Scientist: The target is a bacterial nuclear transport factor 2 family protein.

Its sequence is: MKTLEDRLRVLEDLEEIRKLKARYAAACDNNYDADAIAALFTDDAVWDGGTLGIAEGRAAIRKFFARASEFFPFAMHNVMNPIIEIDGDQATAVWNLLQPATMAKGNQAVWLAATYHDEYARTGDGWRFVRLIVRTHFLTPYDEGWARQPFV

The starting minibinder is: SSEEEDEAMRERIERAADLMEEDGKFSPELIEELREIARSYSSENSDAGHSLAMFAVYYFLGR

Every structure and every effect on binding here comes from computation, and none from experiment.

What happens in the first round, with Tyr59→Ile and Phe60→Arg in the binder's third helix?

Colleague: The variant ranks lower, so the starting design remains the parent sequence, the one each new round builds on. Tyr59 lies against the target's Phe71, Phe72, Met103 and Lys105 and hydrogen-bonds to the backbone of Phe71, Ala104 and Lys105. Phe60 also meets Lys105, through packing and a backbone hydrogen bond. The variant cannot be placed reliably. Isoleucine lacks tyrosine's ring and hydroxyl, and arginine would bring positive charge near a lysine, so either mutation could be responsible.

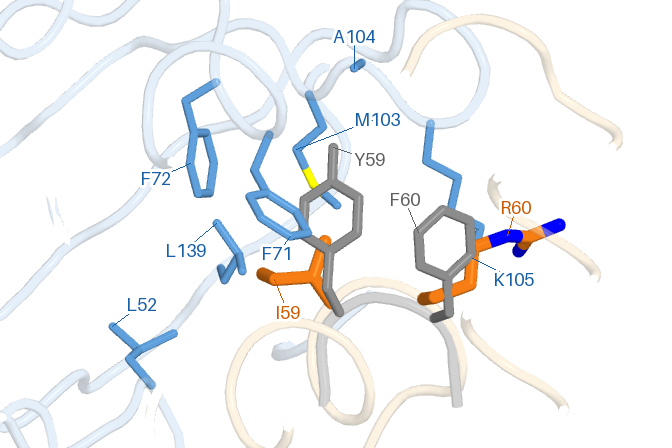
Tyr59→Ile and Phe60→Arg near target Phe71, Phe72, Met103 and Lys105, with old side chains gray, new ones orange and target residues blue. The close-ups each come from a single predicted structure, whose polar contacts are dashed; the text counts only contacts that most of the models share.

Scientist: What about Met20→Ile in the first helix, with Leu30→Arg in the second?

Colleague: Predicted binding is greatly reduced. Both original residues rest on the target's Phe71, and Leu30 also touches its Arg67 and Glu70. No dependable binding mode emerges for the variant. An arginine might be repelled by Arg67, and branched isoleucine might fit less well than flexible methionine, but this round cannot separate the effects.

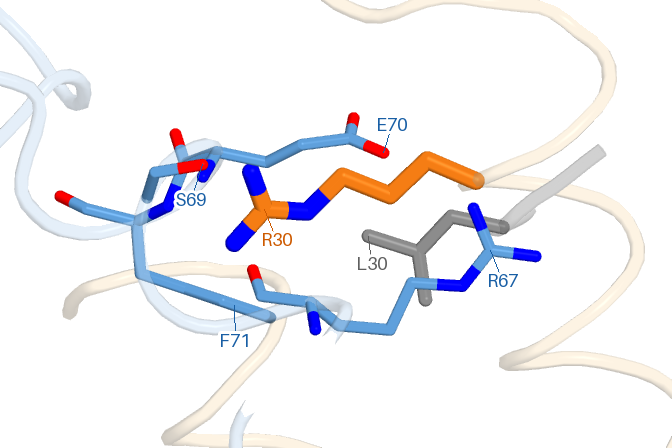
Leu30→Arg, with the variant laid onto the earlier design's pose, beside target Arg67, Glu70 and Phe71.

Scientist: How does Phe26→His fare, in the loop between those helices?

Colleague: It is far inferior by the score. Phe26 nestles against the target's Glu70, Phe71 and Ala104, whereas the histidine variant's position is uncertain. A smaller, more polar ring probably covers this patch poorly.

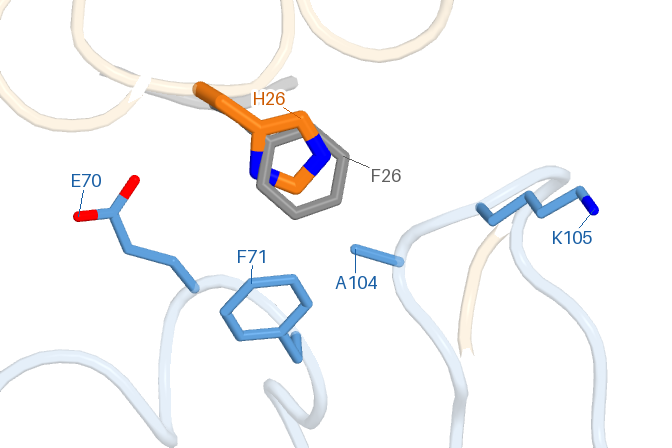
Phe26→His with target Glu70, Phe71 and Ala104.

Scientist: And Leu30→Asp on its own?

Colleague: That ranks far lower, with no trustworthy model of the complex. Aspartate might seem a partner for the target's Arg67, but leucine also lies on Glu70 and Phe71. The likely cost is trading nonpolar packing for a negative charge beside a glutamate and an aromatic ring.

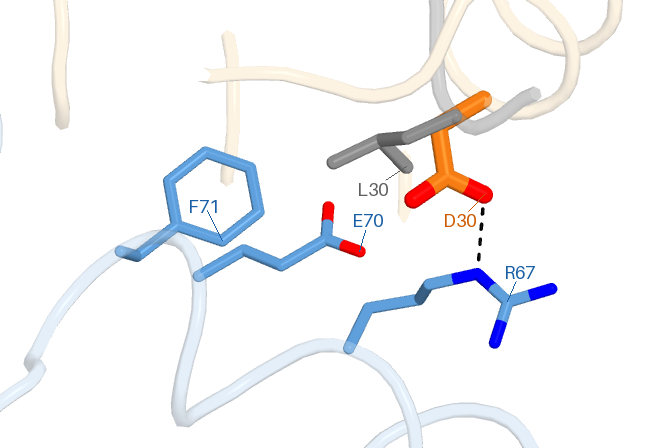
Leu30→Asp with target Arg67, Glu70 and Phe71.

Scientist: What does Ala48→Pro do, in the loop before the third helix?

Colleague: Predicted binding is improved, and Pro48 enters the parent sequence. Both residues touch the target's Ala60, so the contacts don't explain the gain. Proline restricts the backbone and may favor a loop shape that sets up the helix.

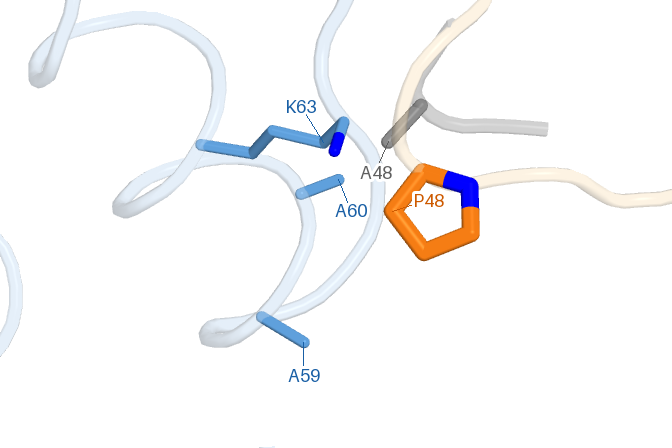
Ala48→Pro with target Ala59, Ala60 and Lys63.

Scientist: How about Glu33→Asn, in the second helix?

Colleague: It ranks below the new parent sequence. Glu33 forms salt bridges with the target's Lys63 and Arg67, while the shorter, neutral asparagine only grazes Lys63. The binder's Ser27 gains a hydrogen bond to Arg67, but apparently that doesn't make up for the lost charge pairing.

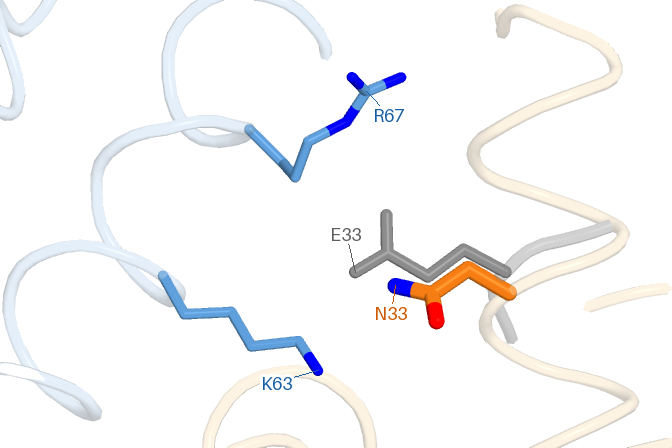
Glu33→Asn with target Lys63 and Arg67.

Scientist: What comes of Ala56→Trp, in the third helix?

Colleague: Predicted binding is sharply reduced. Alanine's methyl group sits against the target's Phe71, and with tryptophan the binder finds no convincing placement. There is probably too little room for so large a side chain.

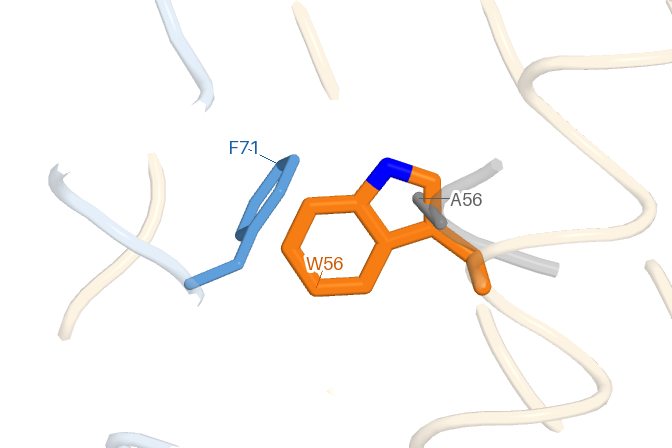
Ala56→Trp with target Phe71.

Scientist: And Arg63→Ala, at the binder's C-terminus?

Colleague: The two rank about level, and the parent sequence keeps arginine. Arg63 only brushes the target's Phe151, and alanine makes no lasting contact. Elsewhere, the binder's Glu29 gains packing and a salt bridge with target Arg67, without a clear net benefit. The terminal side chain seems to contribute little here.

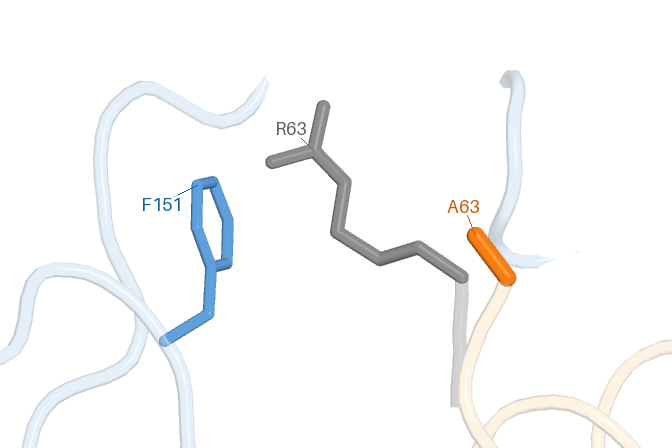
Arg63→Ala with target Phe151.

Scientist: Returning to the loop before the third helix, what about Pro48→Asp?

Colleague: Predicted binding is essentially unchanged, so proline stays. Proline touches the target's Ala60, and aspartate reaches Ala59 and Lys63 as well, so broader contact need not mean a higher rank. Both residues are common near the starts of helices, which may be why they serve about equally.

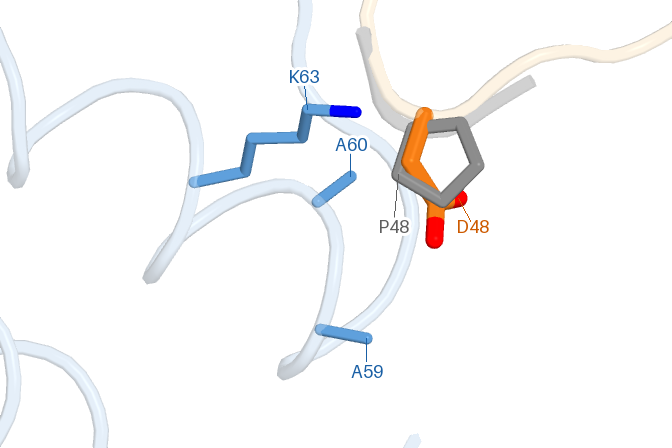
Pro48→Asp with target Ala59, Ala60 and Lys63.

Scientist: How does Ala56→Ile compare with the parent sequence?

Colleague: It ranks much lower. Where alanine fits against the target's Phe71, the isoleucine variant gives no reliable arrangement to inspect. Isoleucine is much smaller than tryptophan, which suggests that even moderate bulk is too much here.

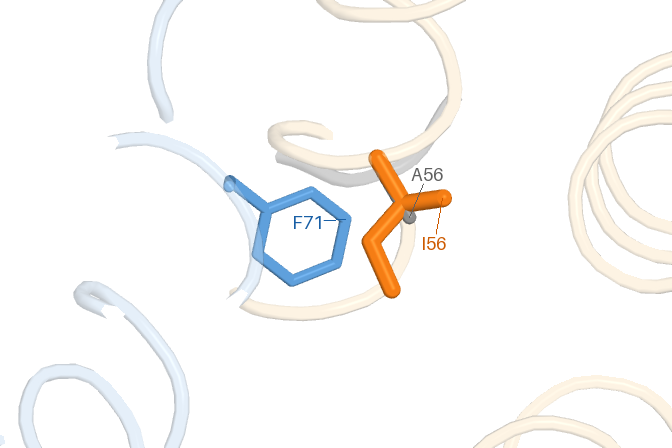
Ala56→Ile with target Phe71.

Scientist: What is the effect of Met54→Thr, also in the third helix?

Colleague: It is superior by the score and joins Pro48 in the parent sequence. Methionine has no consistent contact with the target, while threonine settles against its Gly53. Glycine leaves the strand's backbone exposed, and a compact side chain plausibly suits that flat surface better than a long, mobile one.

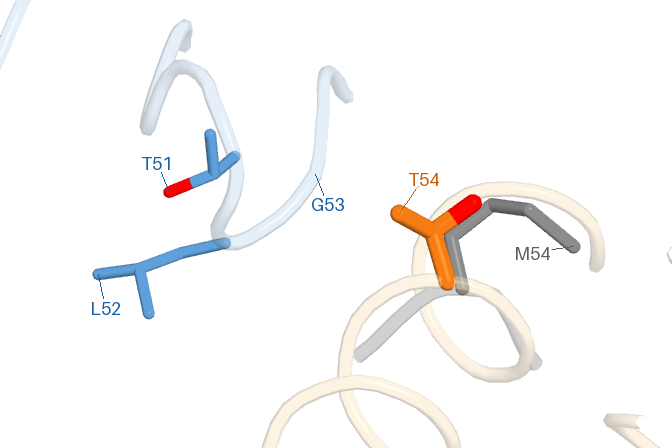
Met54→Thr with target Thr51, Leu52 and Gly53.

Scientist: What about Pro48→Ala in the loop, together with Leu52→Phe in the binder's third helix?

Colleague: Predicted binding is reduced, and neither is kept. Ala48 hardly reaches the target's Ala60, while Phe52 retains leucine's contact with Arg67 and also meets Phe71.

The surrounding contacts shift too. Binder Lys25 gains packing on target Ala104, and hydrogen bonds appear from binder Ser51 to the target's Ile54 backbone and from the binder's Phe60 backbone to Lys105. Meanwhile, binder Ser51, Thr54 and Ala56 lose their packing on target Ala55, Gly53 and Phe71, respectively. The helix may be sitting differently. Undoing the earlier proline gain could contribute, so phenylalanine's own effect is unclear.

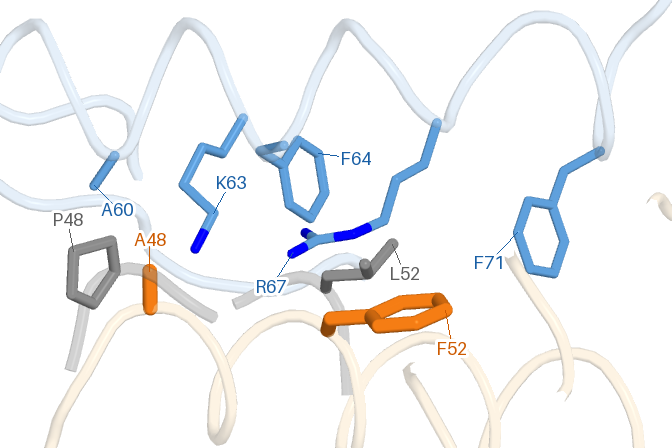
Leu52→Phe and Pro48→Ala with target Ala60, Phe64, Arg67 and Phe71.

Scientist: How does Ser27→His do, in the loop after the first helix?

Colleague: By the score it is far inferior. Both residues hydrogen-bond to the target's Glu70 through their backbone, but serine adds a side-chain hydrogen bond, whereas histidine merely leans on the glutamate. A small hydroxyl placed close to that carboxylate appears to matter a great deal.

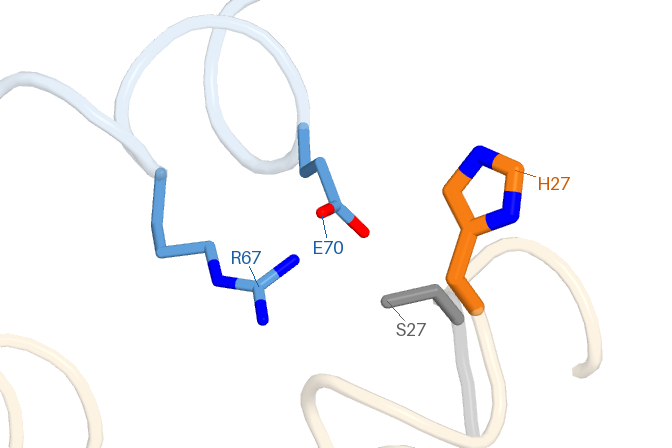
Ser27→His with target Arg67 and Glu70.

Scientist: And Lys25→Arg, in the same loop?

Colleague: It ranks about the same, so lysine stays. Lys25 skims the target's Ala104 and Asn107. Arginine rests more fully on Ala104, and the binder's Asp23 gains a hydrogen bond to the backbone of target Gly106. Either long, positive side chain seems acceptable at this edge.

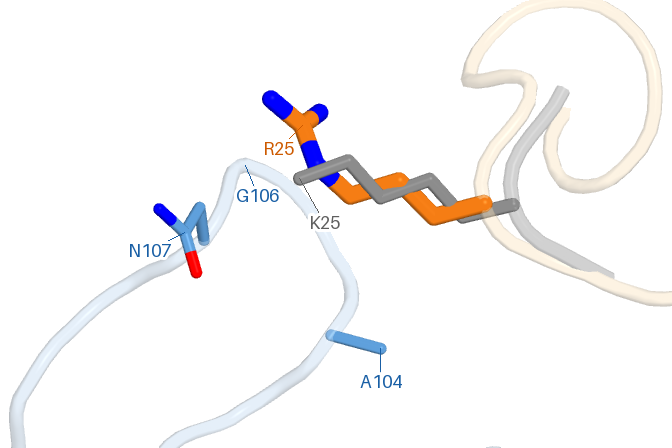
Lys25→Arg with target Ala104, Gly106 and Asn107.

Scientist: What happens with Ser51→Ala, in the third helix?

Colleague: It ranks higher and is carried forward. Ser51 hydrogen-bonds to the target's Ile54 backbone in the starting design, but in the current parent sequence it just touches Ala55. Alanine keeps that contact and adds target Phe64. Dropping the hydroxyl probably suits these nonpolar neighbors, and alanine also favors a helix.

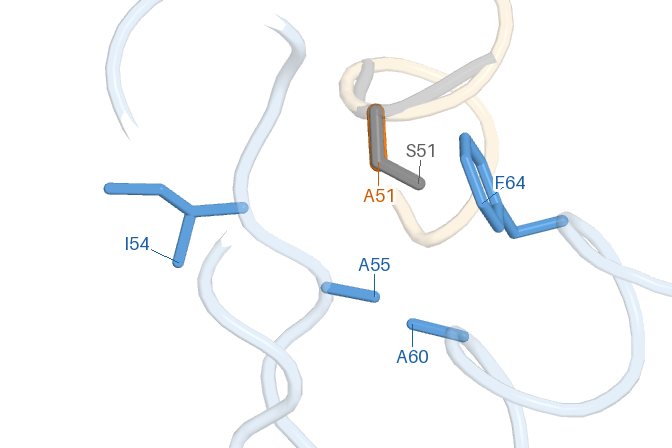
Ser51→Ala with target Ile54, Ala55 and Phe64.

Scientist: How about Arg15→Glu in the first helix, with Ile31→Val in the second?

Colleague: Predicted binding is improved, and both pass into the parent sequence. Neither position has a stable contact with the target before or after, so the contacts offer no explanation. A change in the binder's charge or internal packing is possible, and neither mutation can be credited alone.

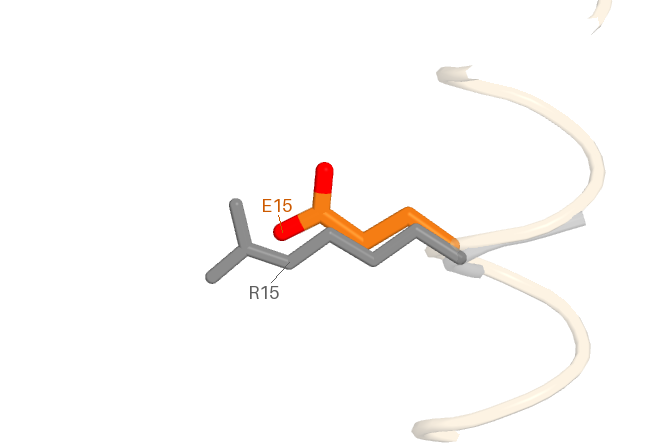
Arg15→Glu, with no target residue close enough to be drawn.

Scientist: What does Tyr59→Pro do, in the third helix?

Colleague: The variant ranks far lower, and how it would sit on the target is unresolved. Proline cannot reproduce tyrosine's packing among the target's Phe71, Phe72, Met103 and Lys105, or its hydrogen bonds to the target backbone. It may well distort the helix too.

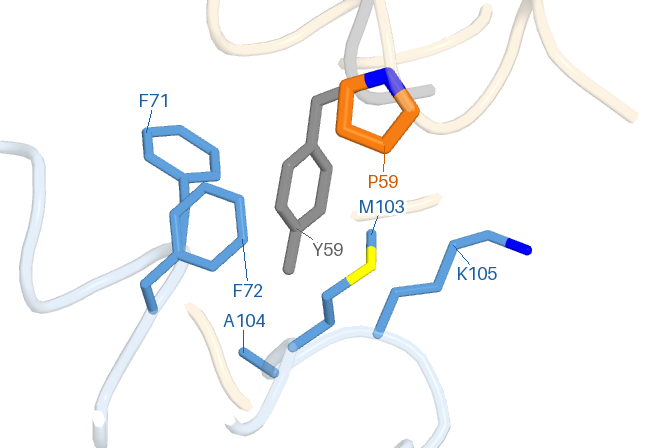
Tyr59→Pro with target Phe71, Phe72, Met103, Ala104 and Lys105.

Scientist: And Ala56→Val in that helix, with Arg63→Tyr at the C-terminus?

Colleague: Predicted binding is much reduced. Valine still touches the target's Phe71, but the binder's Leu52 loses its contact with that ring. Arg63 lies against target Phe151 in this parent sequence, while tyrosine meets Thr51 instead. Crowding at position 56 would fit the tryptophan and isoleucine results, though the tyrosine may share the blame.

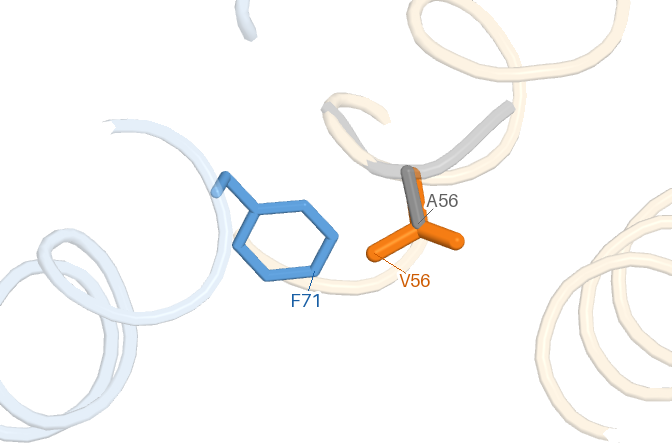
Ala56→Val with target Phe71.

Scientist: Which design ranks highest overall?

Colleague: The one carrying Arg15→Glu, Ile31→Val, Ala48→Pro, Ser51→Ala and Met54→Thr. It ranks far higher than the start, and its interface is predicted with confidence.

Its sequence is: SSEEEDEAMRERIEEAADLMEEDGKFSPELVEELREIARSYSSENSDPGHALATFAVYYFLGR

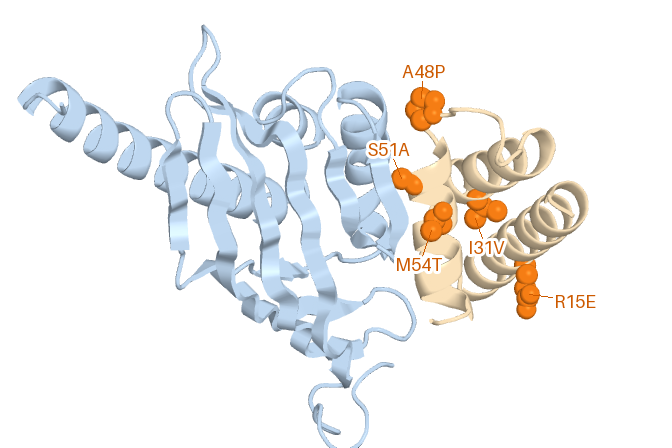
The whole final complex, with the target pale blue, the binder pale orange and side chains that differ from the start as orange spheres.

Scientist: So what does this target want from a binder?

Colleague: The predictions favor a close nonpolar fit around the target's Phe71, supplied by binder Met20, Phe26, Leu30, Leu52, Phe55, Ala56 and Tyr59. The clearest preferences are a nonpolar ring at 26, an aliphatic side chain at 30, a very small one at 56, and tyrosine at 59, which combines packing with hydrogen bonds. Binder Phe55 and Tyr58 also cover the target's Leu52, though no round tests them.

Around that core, the predictions favor a small hydroxyl at 27 for target Glu70 and an acidic side chain at 33 for target Lys63 and Arg67. Compact Ala51 and Thr54 suit the target's strand from Gly53 to Ala55, and proline or aspartate serves at 48. Positions without target contacts can matter as well.

They disfavor bulk at 56, histidine at 26 or 27, charge at 30, and losing the salt bridges at 33 or the tyrosine at 59. Extra contacts at the rim do not by themselves improve predicted binding.